A nanobody against a Pseudomonas peptidase, step by step

We begin with a nanobody of 115 residues that rests all three of its binding loops, the CDRs, against a largely helical surface of a Pseudomonas peptidase. Every complex here is a computed model, and every binding outcome is a prediction from such models, not a measurement.

The target sequence is: MSLKKPNQQLRRDLKAIASNLEESCIDLGKLSEKLSDADAIALMGLVGTLYEEADRLVSYADEVKAGQINRNKPE

The starting nanobody is: QLQLVESGGGLVQAGGSMRLSCAASRNIRRNYTGWHRQAPGKQRELVAKILIESIVYADSVKGRFTISRDNTKNTVYLQMNSLKVEDTAVYYCAAAVYSRSGLYWGQGTQVTVSS

Here is the predicted structure of the unmutated complex.
């Protein structure tokens, strides 16, 4: 499906931000290796929040693809 | 809610191998998951854990045990090689699910290593 260029870029940007969040979550998992089990579990709770935000961004990217979110022409 | 079901325990001779499985009721790719064990008269101790993609082992099992995850089956495995009598314990699967409320635990599976 071909989107207009501003919407193609918006969709790509949303997916890129989501991907960056997911990569940060992996890095946080690695940093937690040296934490106590209690601290690691607490950190994984915060990581869960970041994954939820990444999933929201992917959902918005899907809405852009479906025409439900539109970026109008640039100024 | 997450449910965890262990399987694979039993009796094995020292030096032998055994593989434990932990089936989760939903996807656990993004979760803390791990194996703990409790020998008679002792406190429950960590054996191995996966922190997203990072893996940590207790010193007593390094080089002998391998934790892995099959995300298509929502299953975590513990491959135990070169088993010793001191590995005898009830083995528990644990996971955290985007919560600060602690771990979900399985029912446990008995591993008995005979000399």
């Amino acid at each position: 499906m071909s989107l207009k260029k501003p919407n193609q870029q918006l969709r790509r940007d949303l997916k890129a931000i989501a991907s960056n969040l997911e990569e940060s979550c992996i890095d946080l998992g690695k940093l937690s290796e040296k934490l106590s089990d209690a601290d690691a579990i607490a950190l994984m709770g915060l990581v869960g929040t970041l994954y939820e935000e990444a999933d929201r961004l992917v959902s918005y990217a899907d809405e852009v693809k479906a025409g439900q979110i539109n970026r109008n022409k640039p100024e | 809610q997450l449910q965890l079901v262990e399987s694979g325990g039993g009796l094995v001779q020292a030096g032998g191998s055994m593989r434990l499985s932990c089936a989760a009721s939903r996807n656990i790719r993004r979760n803390y998951t791990g194996w703990h064990r409790q020998a008679p008269g002792k406190q429950r101790e960590l054996v191995a854990k996966i922190l997203i993609e990072s893996i940590v082992y207790a010193d007593s099992v390094k080089g002998r045990f391998t934790i892995s995850r099959d995300n298509t089956k929502n299953t975590v495995y513990l491959q135990m090689n070169s088993l010793k009598v001191e590995d005898t314990a009830v083995y528990y699967c644990a996971a955290a699910v985007y919560s600060r409320s602690g771990l979900y635990w399985g029912q446990g599976t008995q591993v008995t290593v005979s000399s």

The binder's CDR1 reaches the acidic target residues Glu22 and Asp55 and the hydrophobic Ile41 and Met44. CDR2 lies along the target from Ile26 to Asp37, and CDR3 meets target Ile41 and Gly48. Each step makes substitutions in the best binder so far, which we call the baseline.

First comes p.Ile52Val in CDR2, where isoleucine rests against target Ile26 and Met44. The prediction flags a gain in affinity, and this becomes the baseline. Valine keeps both contacts and adds target Cys25 and Gly29, while binder Leu51 picks up target Ser32. The shorter side chain probably lets the loop settle closer to the helix.

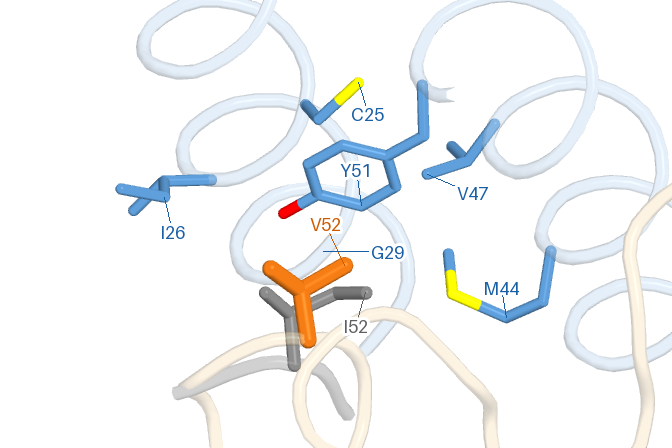
Here is p.Ile52Val by target Cys25, Ile26, Gly29 and Met44, with the old side chain gray, the new one orange and target residues blue. Only one of the repeated predictions is pictured each time, with dashes for its possible hydrogen bonds; the text follows the consensus of the predictions, so the two can differ.

Next we pair p.Ser54Ile with p.Leu103Val. The CDR2 serine hydrogen-bonds to target Glu33 and the backbone of target Lys30, and the CDR3 leucine touches target Ile41. Predicted binding decreases sharply, so the baseline stays. The variant cannot be placed reliably on the target. Losing the serine hydroxyl may matter, but either substitution could be responsible.

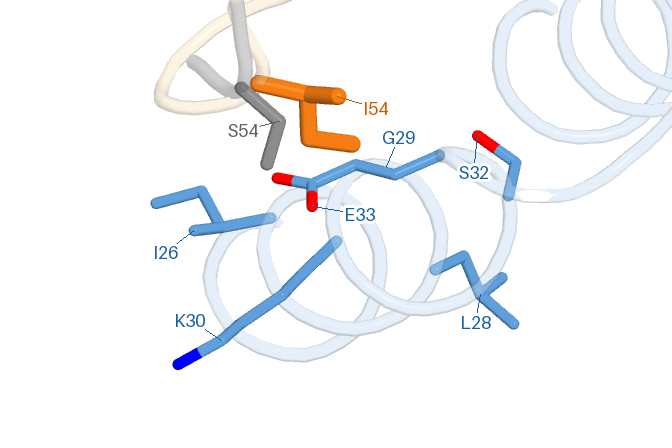
This is p.Ser54Ile, laid onto the baseline pose near target Gly29, Lys30 and Glu33.

In CDR3, p.Tyr98Asn replaces a ring lying on target Gly48, Thr49 and Glu52. In the model, the binder appears about as good at binding as before, and we keep the baseline. Asparagine touches target Thr49 and hydrogen-bonds to Glu52, and binder Ser99 gains hydrogen bonds to target Thr49. CDR2 gives up some packing, which may cancel the benefit.

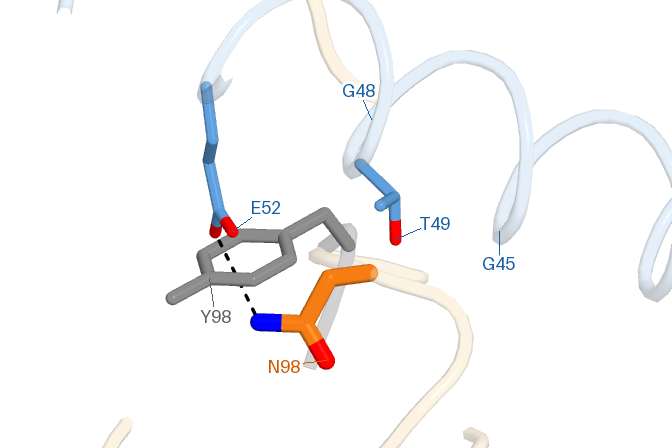
We see p.Tyr98Asn beside target Gly48, Thr49 and Glu52.

Now take p.Tyr32Phe with p.Leu103Trp. Both original residues touch target Ile41, and the CDR1 tyrosine also meets target Met44. This variant's computed binding is far weaker than the baseline's, and we set it aside. With no dependable pose, we cannot separate the missing hydroxyl from the added bulk.

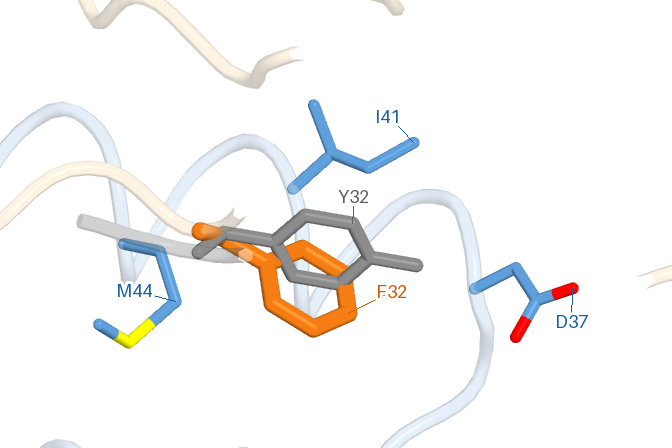
The view shows p.Tyr32Phe with target Asp37, Ile41 and Met44.

Consider p.Asn31Pro, at a CDR1 position with no steady hold on the target. Relative to the baseline, predicted affinity is greatly lowered, and the variant is dropped. No convincing complex emerges. Proline restricts the backbone, which may not suit the loop in its present sequence.

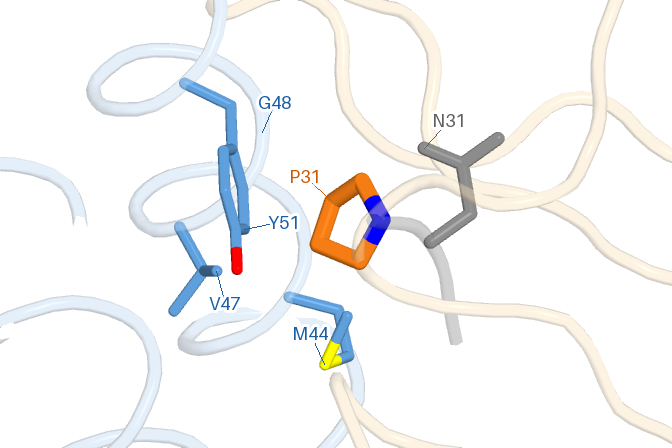
Here p.Asn31Pro appears with target Met44, Val47, Gly48 and Tyr51.

Next door, p.Arg30Met replaces an arginine that forms salt bridges with target Glu22 and Asp55 and leans on target Tyr51. When you put this in, expected affinity falls steeply, so arginine stays. The pose becomes uncertain. Methionine is long but neutral, and presumably cannot satisfy the acidic patch.

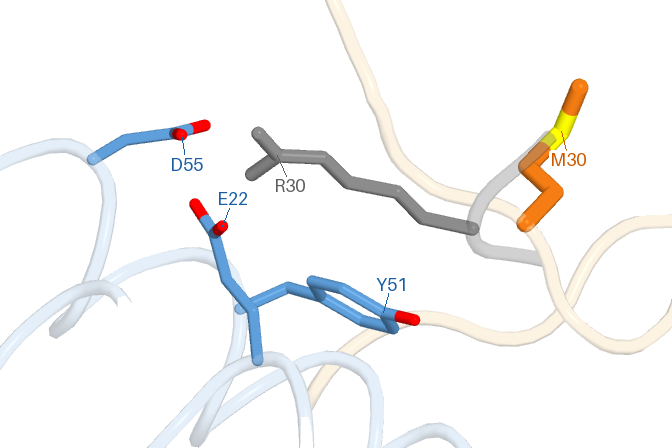
This is p.Arg30Met with target Glu22, Tyr51 and Asp55.

Back in CDR2, p.Lys49His comes with p.Ser54Trp. The lysine forms a salt bridge with target Asp37, and the serine bonds to target Lys30 and Glu33. The model flags a large loss of affinity, and neither is kept. It finds no reliable placement. Lost polar bonds and crowding by tryptophan are both plausible causes.

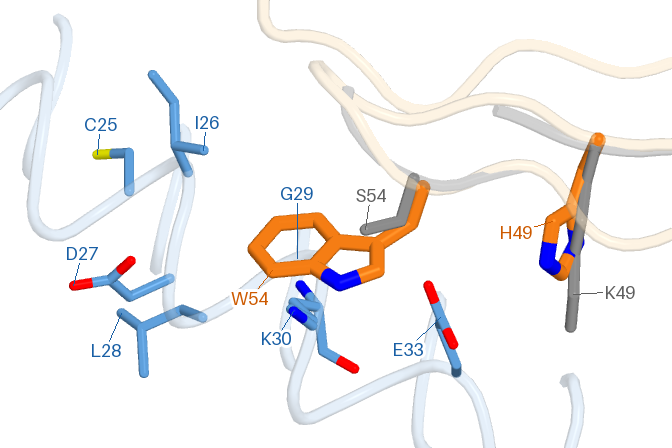
Here p.Lys49His and p.Ser54Trp are laid onto the baseline pose, near target Gly29, Lys30 and Glu33.

We then try p.Tyr32Phe alone, on the ring that touches target Ile41 and Met44. The predicted change in binding is a large decrease, and tyrosine stays. Removing just the hydroxyl is enough to leave the pose unresolved. The packing contacts do not explain this, though nearby target Asp37 suggests a polar role.

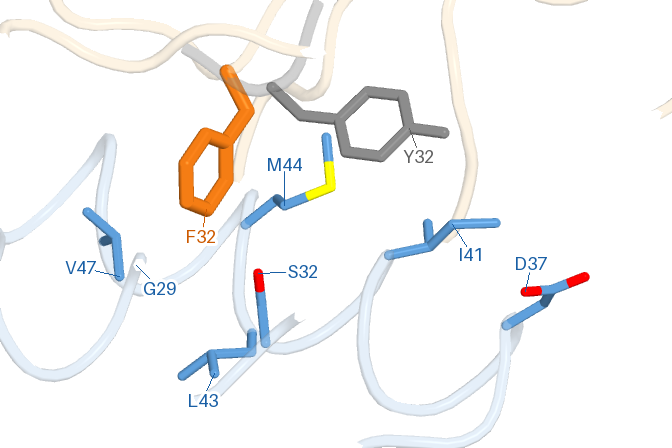
We see p.Tyr32Phe among target Ser32, Asp37, Ile41 and Met44.

With p.Arg30Tyr, a ring replaces the arginine facing target Glu22, Tyr51 and Asp55. In the model this leaves the binder far worse at binding, and the baseline stands. Again there is no trustworthy pose. Neither methionine nor tyrosine stands in for arginine, which suggests that the patch needs positive charge.

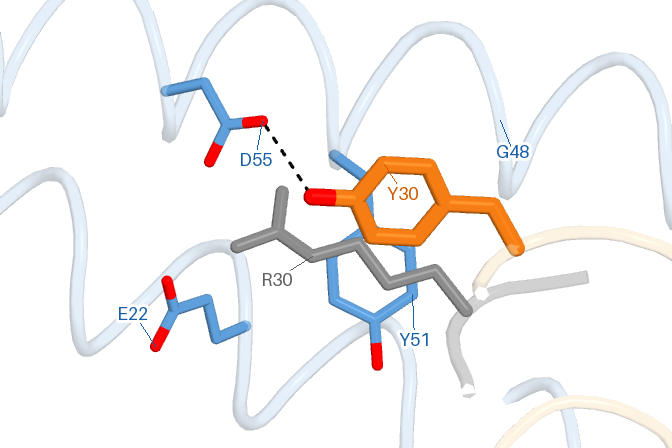
The view shows p.Arg30Tyr with target Glu22, Tyr51 and Asp55.

Now we combine p.Ala96Val and p.Tyr98Asn in CDR3. The alanine has no stable contact, while the tyrosine covers target Gly48, Thr49 and Glu52. This variant's predicted binding is far stronger than the baseline's, and both substitutions go forward. Valine grazes target Ile41, Met44 and Gly45. Binder Asn98 and Ser99 again hydrogen-bond to target Glu52 and Thr49, respectively, although binder Val52 loses target Met44. Since asparagine alone made little difference, valine seems decisive, perhaps by filling a gap or supporting the rearranged loop.

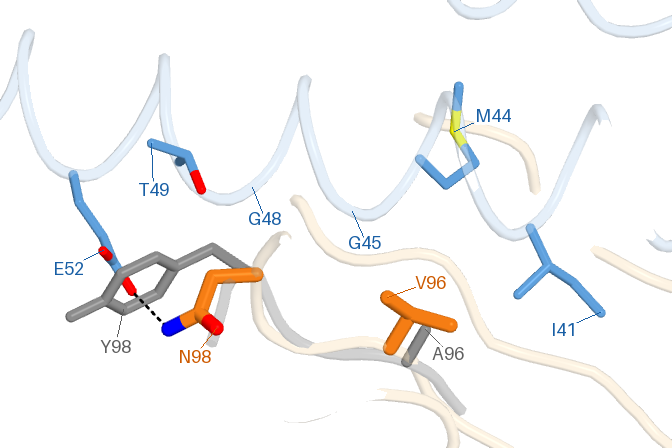
Here are p.Ala96Val and p.Tyr98Asn with target Ile41, Met44, Gly45, Thr49 and Glu52.

Consider p.Arg30Lys together with p.Asn31Pro. The arginine still holds target Glu22, Tyr51 and Asp55, and the asparagine just brushes target Gly48. Modelled affinity is raised, and the pair joins the baseline. Lysine makes no steady contact, but binder Arg29 takes over the salt bridges and the contact with target Tyr51. Proline nestles against target Met44, Val47, Gly48 and Tyr51, while binder Asn98 loses its packing against target Thr49. So the proline that was costly earlier now fits, probably because its surroundings, in CDR1 or CDR3, have changed.

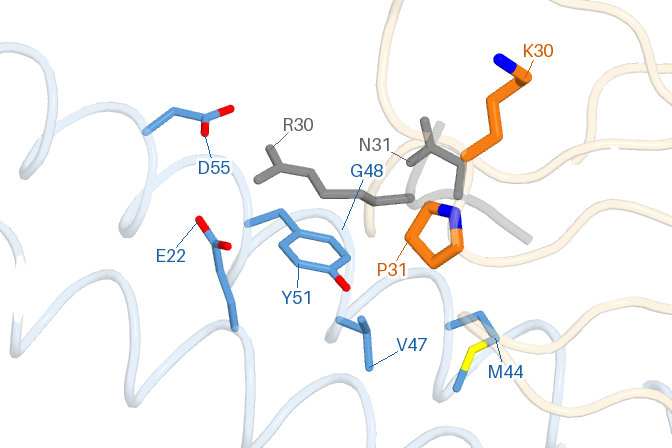
We see p.Arg30Lys and p.Asn31Pro with target Glu22, Met44, Val47, Tyr51 and Asp55.

The next step joins p.Arg29Leu and p.Val96Ile. This arginine now serves target Glu22, Tyr51 and Asp55, and the valine sits on target Ile41. When you make both substitutions, predicted affinity falls, and we keep neither. Isoleucine adds target Met44, but leucine finds no lasting partner. Binder Lys30 reaches target Tyr51 without restoring the salt bridges, and binder Tyr32 loses a hydrogen bond that the baseline makes to target Asp37. The lost charge is a likely cause, though it is not isolated.

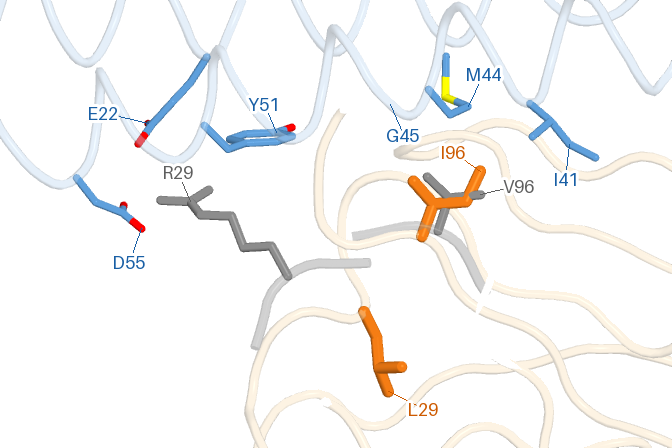
These are p.Arg29Leu and p.Val96Ile with target Glu22, Ile41, Met44, Tyr51 and Asp55.

We turn to p.Glu53Arg with p.Val96Ala, where the CDR2 glutamate touches target Ile26 and the valine touches target Ile41. The prediction flags a large affinity loss, so the baseline stays. No pose is secure enough to read. Giving up the valine may well hurt, but so may the charge reversal.

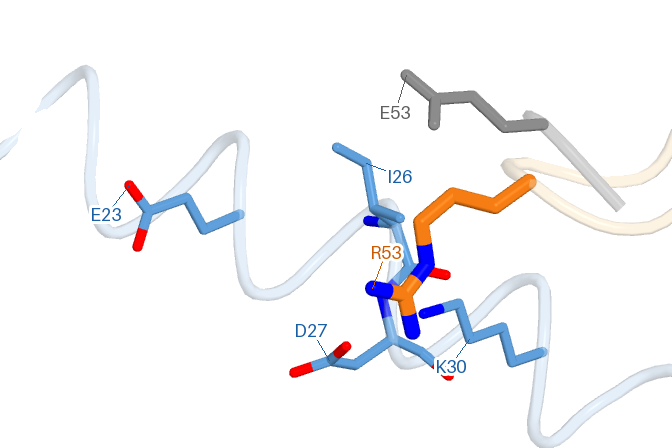
Here p.Glu53Arg is laid onto the baseline pose, by target Glu23, Ile26, Asp27 and Lys30.

Then come p.Pro31Val and p.Val52Glu. The proline lies against target Met44, Val47, Gly48 and Tyr51, and the valine against target Cys25, Ile26, Gly29 and Met44. Computed binding decreases greatly, and both are discarded. Binder Val31 holds no steady contact, binder Glu52 only skims target Tyr51, and the salt bridges pass from binder Arg29 to Lys30. Charge pairing apparently cannot make up for the lost hydrophobic packing.

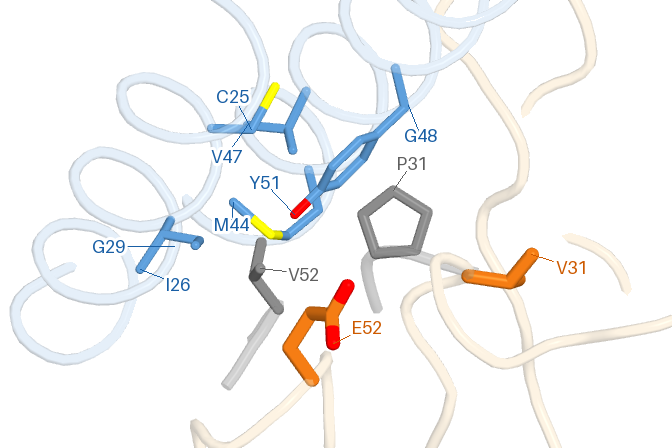
The view shows p.Pro31Val and p.Val52Glu with target Cys25, Ile26, Met44, Val47 and Tyr51.

Within CDR2, p.Val52Tyr accompanies p.Ile55Lys. The valine occupies that same patch around target Ile26, and the isoleucine lightly touches target Glu33. In the model the binder appears much worse at binding, and the baseline is unchanged. Tyrosine keeps target Ile26 and Gly29 but loses Cys25 and Met44, lysine has no stable partner, and binder Tyr32 lets go of target Asp37. The ring may be too large to seat closely.

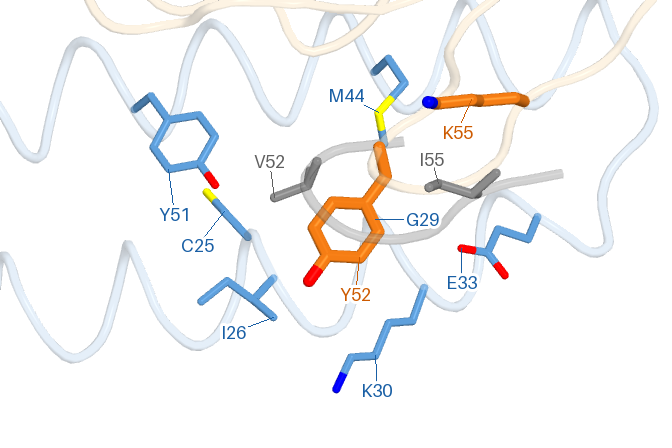
Here are p.Val52Tyr and p.Ile55Lys with target Cys25, Ile26, Gly29, Glu33 and Met44.

Now p.Ile55Leu is paired with p.Val96Tyr, replacing the light touch on target Glu33 and the packing against target Ile41. This variant's expected binding is far weaker than the baseline's, so we pass it over. Leucine makes no consistent contact, and tyrosine lies on target Met44 and Gly45 instead of Ile41. Binder Tyr32 loses target Asp37, and binder Leu51 loses target Gly29. Perhaps the ring wedges the surfaces apart, though leucine could contribute.

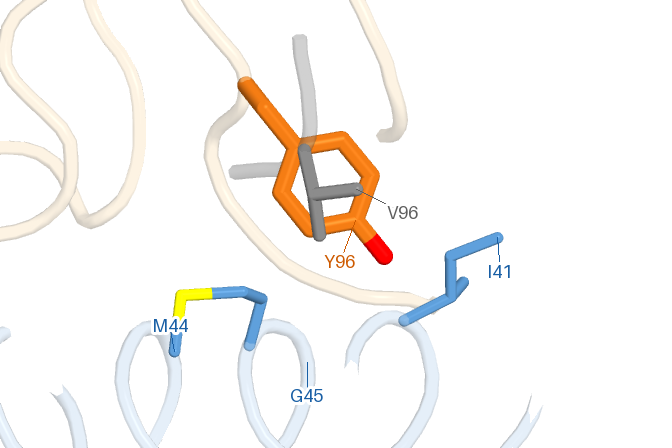
We see p.Val96Tyr beside target Ile41, Met44 and Gly45.

Consider p.Ser99Ala and p.Leu103Pro in CDR3. The serine touches target Gly45 and Leu46 and hydrogen-bonds to Gly45 and Thr49, while the leucine meets target Ile41. Predicted affinity is neither clearly raised nor lowered, and the baseline stays. Alanine loses the bonds to target Thr49 but retains the packing and the backbone bond to target Gly45. Proline still touches target Ile41, and binder His36 gains a hydrogen bond to target Asp37, possibly offsetting the loss.

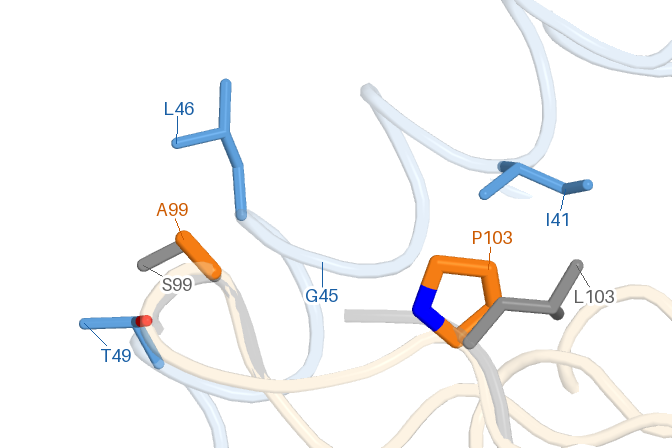
These are p.Ser99Ala and p.Leu103Pro with target Ile41, Gly45, Leu46 and Thr49.

The best design of the series therefore carries p.Arg30Lys, p.Asn31Pro, p.Ile52Val, p.Ala96Val and p.Tyr98Asn. It is predicted to bind far better than the start, and its interface is modelled with confidence.

Its sequence is: QLQLVESGGGLVQAGGSMRLSCAASRNIRKPYTGWHRQAPGKQRELVAKILVESIVYADSVKGRFTISRDNTKNTVYLQMNSLKVEDTAVYYCAAVVNSRSGLYWGQGTQVTVSS

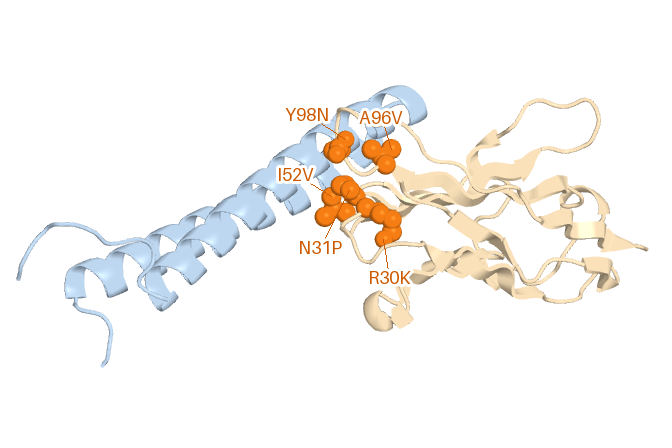
The whole complex shows the target in pale blue and the binder in pale orange, with side chains that differ from the start as orange spheres.

So what does this target want from a binder? The predictions favor positive charge facing its acidic residues, with binder Arg29 at target Glu22 and Asp55, binder Lys49 at target Asp37, and binder Arg100 at target Glu52. Across the hydrophobic surface around target Ile26, Ile41 and Met44, they favor compact nonpolar side chains: valine at binder positions 52 and 96, and proline at 31, though only in the setting that includes Lys30 and the revised CDR3. They also favor keeping the hydroxyl of binder Tyr32 and, less certainly, a small hydrogen-bonding residue at binder position 54.

Binder positions 98, 99 and 103 look more tolerant. What the predictions advise against is leaving the acidic patch without a positive partner, putting charge or a large ring at binder position 52, or putting a large ring at 96, although the evidence on those two positions comes from paired substitutions.